# Designing an antibody against a VOC family protein

Target, a VOC family protein from Verrucomicrobiales: MDRKPQLKNVNWIDMIVRDPDKVSSFYTDVIGMTREPVKEDEEHTSYSLHDDTGEEVLGICDEGVFPDWVQGWLPYIDIDDFETRIAKVVESGGEIIKSMTMDYNWKGQRMCLVRDPSGAPIMLCESNPKP

Starting antibody Fv, numbered sequentially along each chain: VH: EVQLQQSGAELVKPGASVKLSCTASGFKGRSRYMHWVKQRPEQGLEWIGRINPFNGKIKYDPKFQGKATITADTSSNTAYLQLSSLTSEDTAVYYCARRYSPFYWGQGTTLTVSS VL: DIVLTQSQKFMSTSVGDRVSVTCKASQNIKGYLAWYQQKPGQSPKALIYSTTQRVSGVPDRFTGSGSGTDFTLTISNVQSEDLAEYFCQQADSTYLTFGGGTKLEIK

Backbone model:
Amino acid sequence: MDRKPQLKNVNWIDMIVRDPDKVSSFYTDVIGMTREPVKEDEEHTSYSLHDDTGEEVLGICDEGVFPDWVQGWLPYIDIDDFETRIAKVVESGGEIIKSMTMDYNWKGQRMCLVRDPSGAPIMLCESNPKP
Amino acid sequence: EVQLQQSGAELVKPGASVKLSCTASGFKGRSRYMHWVKQRPEQGLEWIGRINPFNGKIKYDPKFQGKATITADTSSNTAYLQLSSLTSEDTAVYYCARRYSPFYWGQGTTLTVSS
Amino acid sequence: DIVLTQSQKFMSTSVGDRVSVTCKASQNIKGYLAWYQQKPGQSPKALIYSTTQRVSGVPDRFTGSGSGTDFTLTISNVQSEDLAEYFCQQADSTYLTFGGGTKLEIK
């Protein structure tokens, strides 16, 4: 049986936007996803979008919670050899926006928000985080 | 294949402390808040608090401030609820719950505080 | 603080009947209301979210409705396995609030 095509290294995708309510409604109306609010604080609500099986497939995140990040689509791409590969970003024509460590999935994952040479944002994620 | 596996039932004496655990697996996405909820017969469900593993922020219901301590161990995908200075009012079933269409609940941990 | 009130603590019905469980919020919660079923000795299971959206695998006889502050879970063609407590929950805040619950008995 043939398998569906997949992106091997993409582990997640978010959208970081100014108006998550309006943007998430577009995806519920046009694509038929369902949404659940994620109240980040008293002023900011993000949305989790779910497919017809109930699985969360997309985060529509309020940019106010991420003031130094980017706007628009943000794929999360796992990489090995994290330090070596991050060291190549600028040399290869990219830009480092922000380095961080997150308790993503409760495992403590290093991540680096970059732009590629076209200006497209990606989050480079350490595939084997260390304690 | 999402799972929240909670630790086993506890029988403890008044005045002691107890630490309950909840281990998560199979969850995706960035909506990672882990919530703790207390349920007593005839008292209903009471929200204790939540932890945001993304940034480490914790929020408690004021009724549980000083009684409950929520922590997490990122290396084991486990959240903890510690309850101190136990009294008979702490006898309850304690649930962990995590957002997943809309929330997925662990099986619960029964705590009995008895002299 | 958002308070959810379920005015009926107990309801009694027969197989095949139609019952409605109500939930009233103390303020507008923008439709972010969920319904849960808790069978004796079990943890809560989600039935409905965002007022009307049925969780995958939940039978069609469970429907949600309402707006603003007034919400209803309707169970049509009640089955014996529907013996449970039903409660509402809101997530329009950083904390969670639950209704007091409605125990459904099947005769």

All structures and outcomes here come from computer predictions of the binding interface, not from measurements.

## CDR-H1, CDR-H2 and the light chain

Problem 1. Heavy-chain R32 grazes target W106, light-chain Y32 packs on target P37, and light-chain Y49 contacts target T34 and E36. Would heavy-chain R32H + light-chain Y32N + Y49L be a gain or a loss for binding?

Solution. A predicted loss. The variant cannot be placed reliably, so no contacts explain it, though removing both tyrosine rings may cost packing.

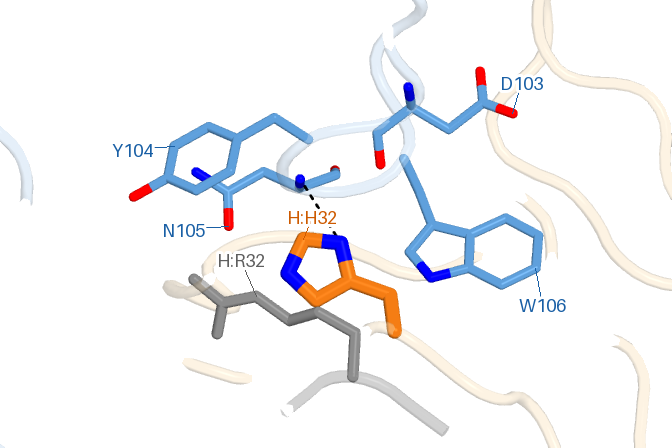
Heavy-chain R32H near target D103 to W106, with the old side chain gray, the new one orange and target residues blue. The close-ups each come from a single predicted structure, whose polar contacts are dashed; the text goes by what most predictions agree on, which may be fewer bonds.

Problem 2. Heavy-chain S31 brushes target E56, heavy-chain P53 packs on target D103 and W106, and light-chain D92 forms a salt bridge with target K39. Is heavy-chain S31N + P53L + light-chain D92Y an improvement over the current lead, the starting design?

Solution. No, it is predicted to be on par and is not kept. The asparagine still brushes E56, the leucine packs on W106, and the tyrosine loses the salt bridge, which may be dispensable or offset by the other changes.

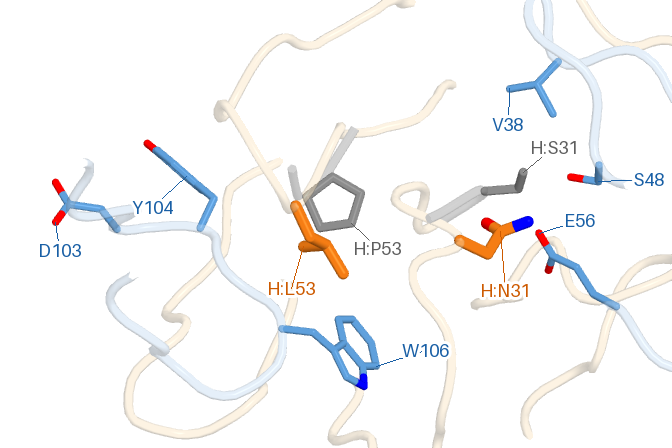
Heavy-chain P53L and S31N near target E56, D103 and W106.

Problem 3. Light-chain Y49 hydrogen-bonds to target T34 and packs on target E36, while light-chain S93 skims target K39. Where does light-chain Y49K + S93E land relative to the current lead?

Solution. Far below it in predicted binding, with no trustworthy pose. Lysine near E36 and glutamate near K39 look complementary, but charge may be a poor substitute for the ring.

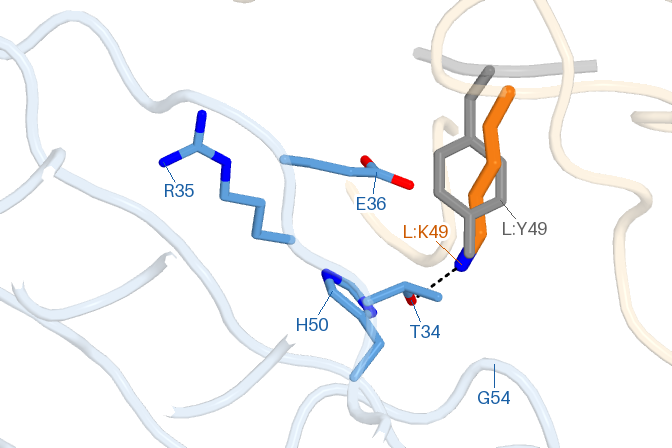
Light-chain Y49K near target T34, E36 and H50.

Problem 4. Light-chain S50 hydrogen-bonds to target E36 and the R35 backbone, and light-chain S93 lies at the edge of target K39. Is light-chain S50A + S93K worse at binding than the current lead?

Solution. No, they are predicted to be comparable, and the lead stays. The alanine makes no stable contact and the lysine only grazes K39, suggesting that the serine's hydrogen bonds are not essential.

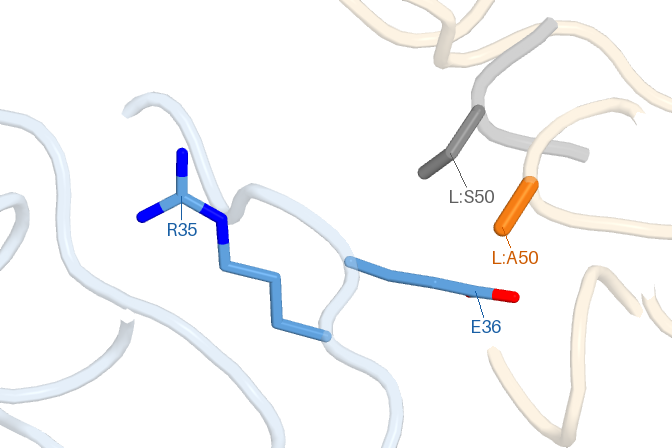
Light-chain S50A beside target R35 and E36.

Problem 5. Heavy-chain R50 hydrogen-bonds to the backbone of target K39 and E40, and heavy-chain F54 packs on target F66 and M102. Would heavy-chain R50Y + F54G be preferred over the current lead?

Solution. No, the lead is predicted to bind better. The variant's pose is uncertain; losing the arginine's hydrogen bonds, the ring's packing or both could be responsible.

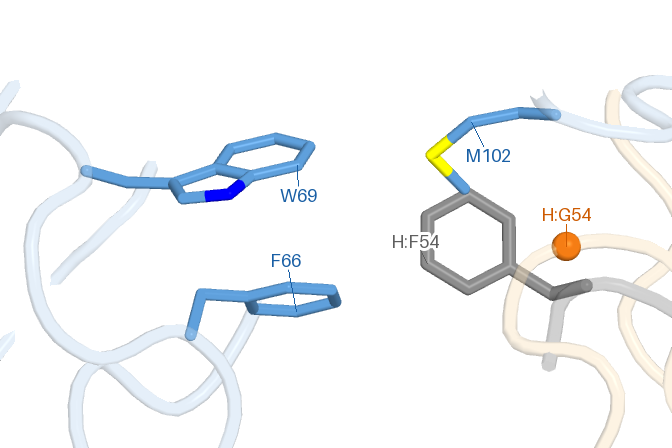
Heavy-chain F54G near target F66, W69 and M102.

Problem 6. Heavy-chain F54 rests on target F66 and M102, light-chain D92 pairs with target K39, and light-chain T94 packs on target K39 and D41. Would you expect heavy-chain F54N + light-chain D92Y + T94I to loosen the hold?

Solution. No, the predicted hold is about the same, and the lead stays. The asparagine packs on target M102 and D103 and hydrogen-bonds to the D103 backbone, perhaps compensating for the ring. The tyrosine keeps a backbone hydrogen bond to K39, and the isoleucine packs on D41.

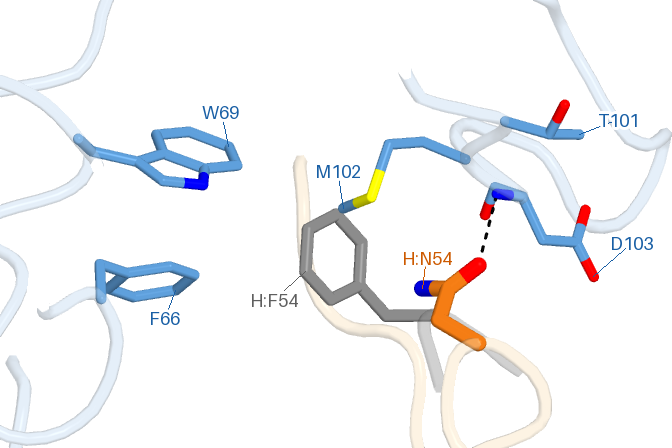
Heavy-chain F54N near target F66, M102 and D103.

## CDR-H3, CDR-L2 and CDR-L3

Problem 7. Heavy-chain Y100 grazes target E55, heavy-chain F103 has no stable contact, and light-chain T94 packs on target K39 and D41. Would heavy-chain Y100N + F103R + light-chain T94V be a gain or a loss?

Solution. A predicted gain, and this becomes the current lead. The asparagine hydrogen-bonds to the target P37 backbone and packs on V38, the arginine forms a salt bridge with target E36, and the valine preserves the threonine's packing. Polar groups probably suit this acidic surface better than underused rings, though no change is tested alone.

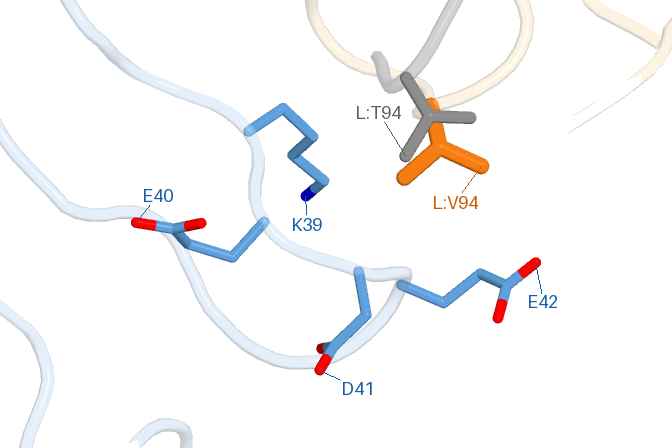
Light-chain T94V beside target K39 and D41.

Problem 8. Light-chain V55 makes no lasting contact, and light-chain A91 just reaches target K39. Is light-chain V55F + A91R an improvement over the current lead?

Solution. Yes, a predicted improvement, and both changes are carried forward. The phenylalanine packs on target G54 and the arginine forms a salt bridge with target E36. The pose shifts, pairing heavy-chain R99 and R103 with target E55. The larger side chains plausibly fill empty space while adding positive charge opposite acidic residues.

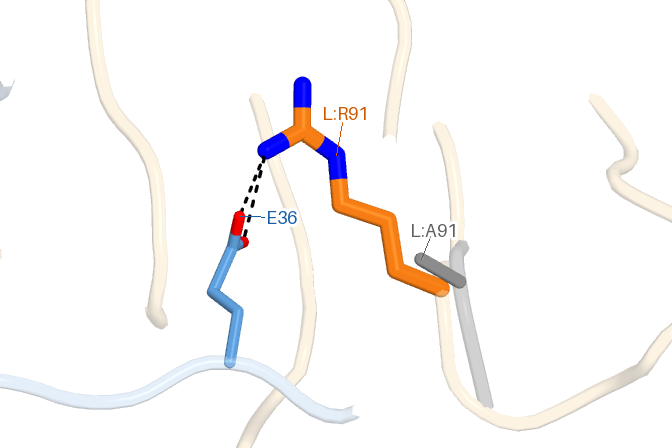
Light-chain A91R beside target E36, with the old binder laid onto the new pose.

## Around target V38 and W106

Problem 9. Heavy-chain R32 now grazes target C61, heavy-chain Y33 packs on target V38 and hydrogen-bonds to E40, and heavy-chain P53 packs on target W106. Where does heavy-chain R32D + Y33F + P53L land relative to the current lead?

Solution. Above it in predicted binding, so it takes over. The phenylalanine keeps V38 and the leucine keeps W106, while heavy-chain S31 and N77 gain contacts with W106. A better fit around that tryptophan may outweigh the lost E40 bond and the aspartate's unfavorable closeness to target E56.

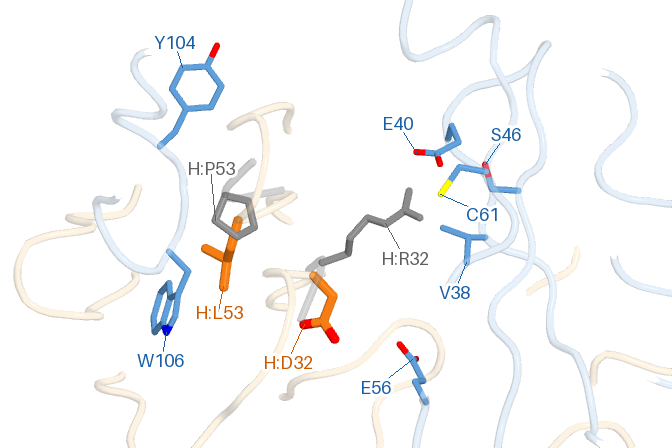
Heavy-chain P53L and R32D near target E56, C61 and W106.

Problem 10. Heavy-chain F33 packs on target V38, light-chain T51 has no stable contact, and light-chain D92 pairs with target K39. Is heavy-chain F33Y + light-chain T51S + D92L worse at binding than the current lead?

Solution. Yes, it is predicted to be worse. The tyrosine regains its bond to target E40, but the leucine gives up the salt bridge and the serine adds no contact. Heavy-chain S31 and N77 also leave target W106, which may contribute.

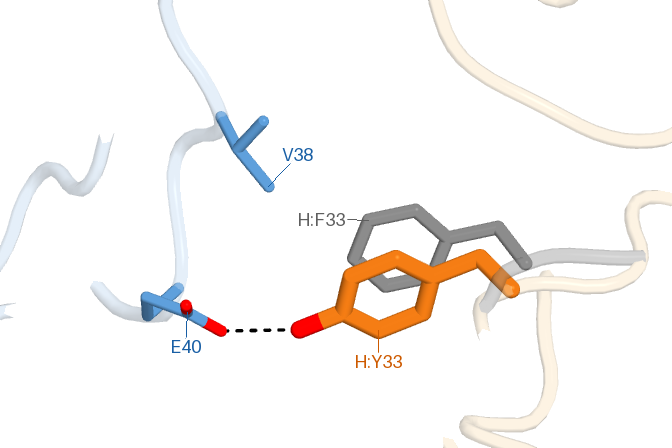
Heavy-chain F33Y beside target V38 and E40.

Problem 11. Heavy-chain N55 skims target Y104, and heavy-chain N100 contacts target V38 and the P37 backbone. Would heavy-chain N55Y + N100K be preferred over the current lead?

Solution. No, the lead is predicted to bind better. The tyrosine hydrogen-bonds to target D14 and Y76 and packs on F66 and W69, while the lysine packs on target V38 and E56. However, the pose shifts and heavy-chain R30 loses its salt bridge with D14, so the new contacts seem to displace established ones.

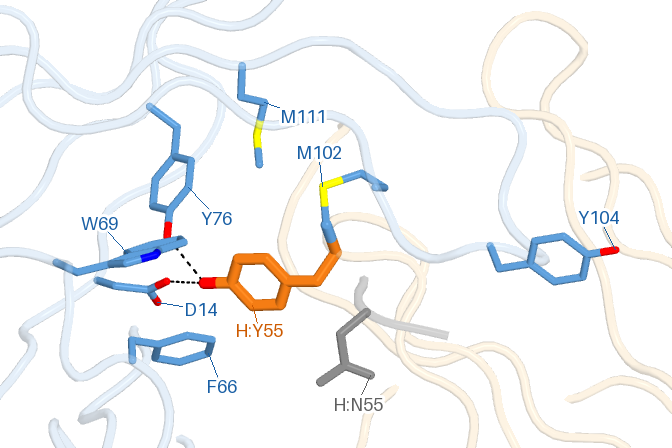
Heavy-chain N55Y near target D14, F66, W69 and Y76.

## The target's T34 to E42 stretch and E55 loop

Problem 12. Heavy-chain Y104 hydrogen-bonds to target E55, and light-chain Y32 packs on target P37. Would you expect heavy-chain Y104Q + light-chain Y32F to loosen the hold?

Solution. Yes, it is predicted to loosen. The phenylalanine still packs on P37, but the shorter glutamine loses E55. That loss may matter, as may heavy-chain R30 letting go of target W12 and D14.

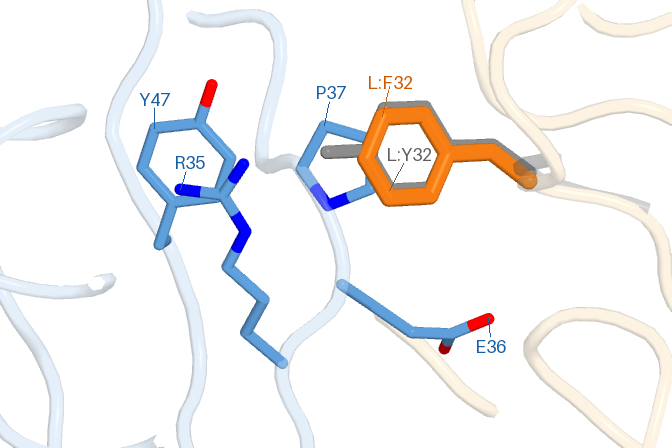
Light-chain Y32F near target E36 and P37.

Problem 13. Heavy-chain F33 packs on target V38, light-chain Q53 packs on and hydrogen-bonds to target T34, and light-chain D92 pairs with target K39. Would heavy-chain F33Y + light-chain Q53S + D92L be a gain or a loss?

Solution. A predicted loss. The tyrosine again reaches target E40, but the serine hardly meets T34 and the salt bridge goes. As in round 10, contacts with target W106 from heavy-chain S31 and N77 disappear. The shared F33Y + D92L pair is suspect, though neither change is isolated.

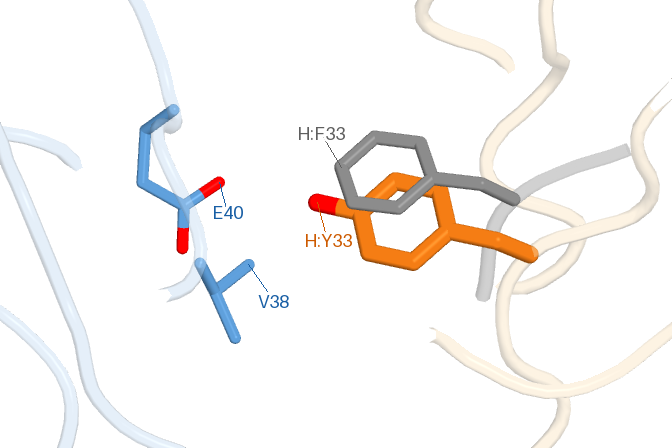
Heavy-chain F33Y with target V38 and E40.

Problem 14. Heavy-chain R50 hydrogen-bonds to the target K39 backbone, light-chain S50 to the target R35 backbone, and light-chain Y95 to target E42. Is heavy-chain R50K + light-chain S50E + Y95K an improvement over the current lead?

Solution. No, it is a predicted step backward. Heavy-chain K50 keeps its bond, but the light-chain replacements lose theirs. Since alanine was tolerated at light-chain 50 in round 4, the glutamate's bulk or its charge near target E36 may matter more than the missing bond.

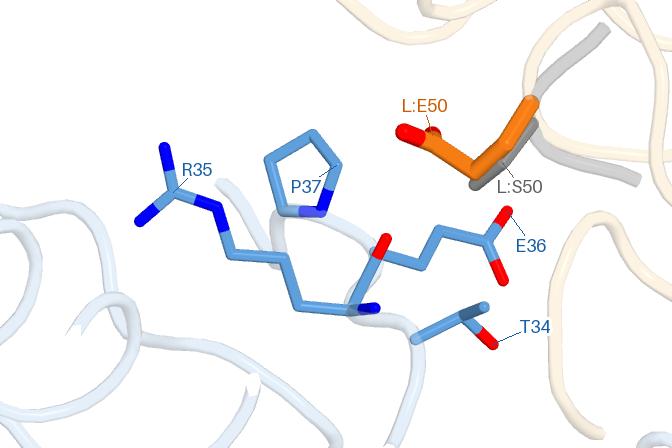
Light-chain S50E near target R35, E36 and P37.

Problem 15. Heavy-chain N100 contacts target P37 and V38, heavy-chain R103 bonds to target E55 and the T53 and G54 backbone, and light-chain V94 packs on target K39, D41 and E42. Where does heavy-chain N100G + R103F + light-chain V94T land?

Solution. Below the current lead in predicted binding. The glycine only grazes target E56, the phenylalanine makes no stable contact, and the threonine loses E42. Largely undoing round 7 supports the idea that CDR-H3's polar contacts matter.

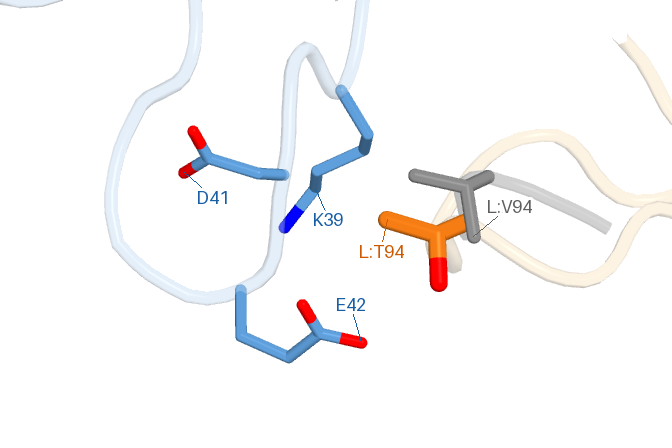
Light-chain V94T beside target K39, D41 and E42.

Problem 16. Heavy-chain L53 packs on target W106, light-chain Y32 packs on target P37, and light-chain S93 skims target K39. Is heavy-chain L53F + light-chain Y32V + S93Y worse at binding than the current lead?

Solution. Yes, predicted binding is far worse. The phenylalanine keeps W106 and the new tyrosine packs on K39, but the valine meets target E36 instead of P37. The pose shifts, perhaps because the redistributed bulk fits poorly, and heavy-chain R30 leaves target W12.

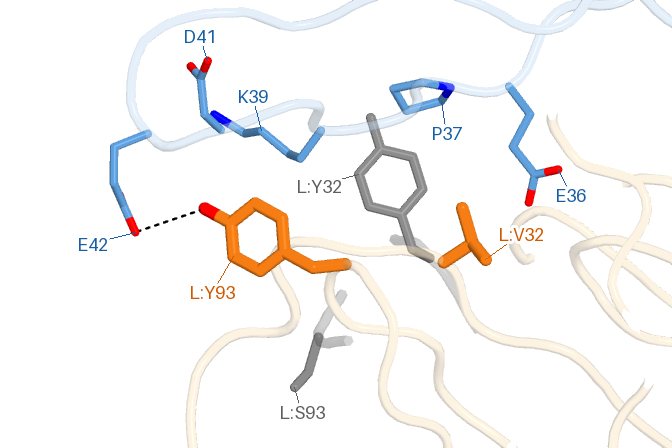
Light-chain Y32V and S93Y near target E36, P37 and K39, with the old binder laid onto the new pose.

Problem 17. Heavy-chain S31 hydrogen-bonds to the target W106 backbone, heavy-chain K59 pairs with target E42, and light-chain Y49 packs on target T34, H50 and G54. Would heavy-chain S31D + K59P + light-chain Y49S be preferred over the current lead?

Solution. No, the lead is predicted to bind better. The aspartate and proline make no stable contacts, and the serine only brushes target E36. Light-chain S50, F55 and S56 also lose contacts, suggesting that the tyrosine supports its neighbors.

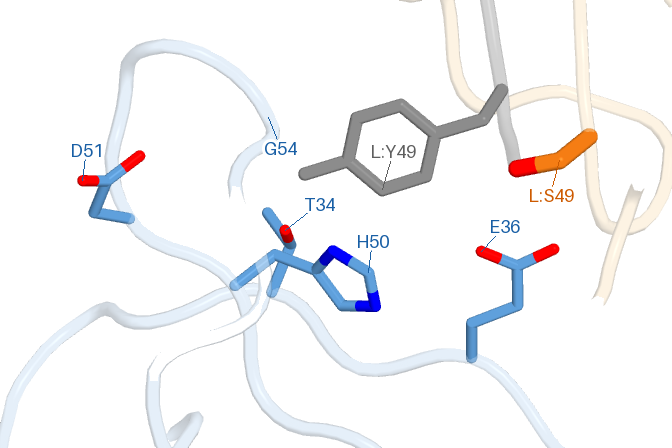
Light-chain Y49S near target T34, E36, H50 and G54.

## What this target wants

The best design comes from round 9 and carries heavy-chain R32D + Y33F + P53L + Y100N + F103R and light-chain V55F + A91R + T94V. It is predicted to bind far better than the start, with moderate confidence in the modelled interface.

Final sequence: VH: EVQLQQSGAELVKPGASVKLSCTASGFKGRSDFMHWVKQRPEQGLEWIGRINLFNGKIKYDPKFQGKATITADTSSNTAYLQLSSLTSEDTAVYYCARRNSPRYWGQGTTLTVSS VL: DIVLTQSQKFMSTSVGDRVSVTCKASQNIKGYLAWYQQKPGQSPKALIYSTTQRFSGVPDRFTGSGSGTDFTLTISNVQSEDLAEYFCQQRDSVYLTFGGGTKLEIK

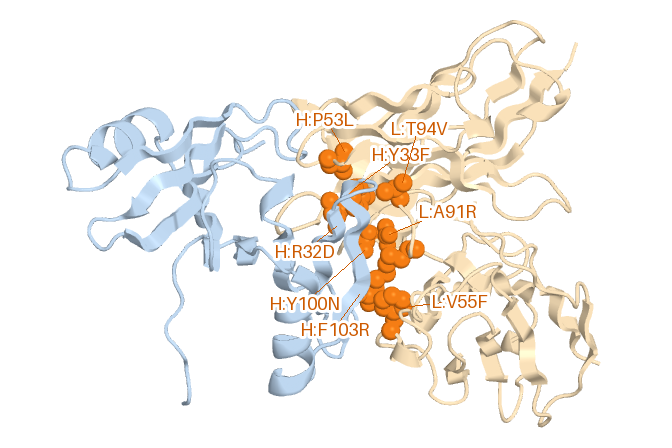
The final complex, with the target pale blue, the binder pale orange and side chains that differ from the start as orange spheres.

The predictions favor positive and polar side chains facing the target's acidic surface: arginine at heavy-chain 99 and 103 for E55, arginine at light-chain 91 beside E36 and P37, and asparagine at heavy-chain 100 for the P37 backbone. Heavy-chain R30 and Y104 are worth keeping for target D14 and E55.

They also favor hydrophobic packing: heavy-chain M34 and L53 on target W106, heavy-chain F33 on target V38, light-chain Y32 on target P37, and light-chain Y49 and F55 by target G54.

The predictions argue against removing the ring at light-chain 32 or 49, placing glutamate at light-chain 50, or adding bulk that displaces established contacts. Because every round combines changes, these preferences for individual positions remain inferences.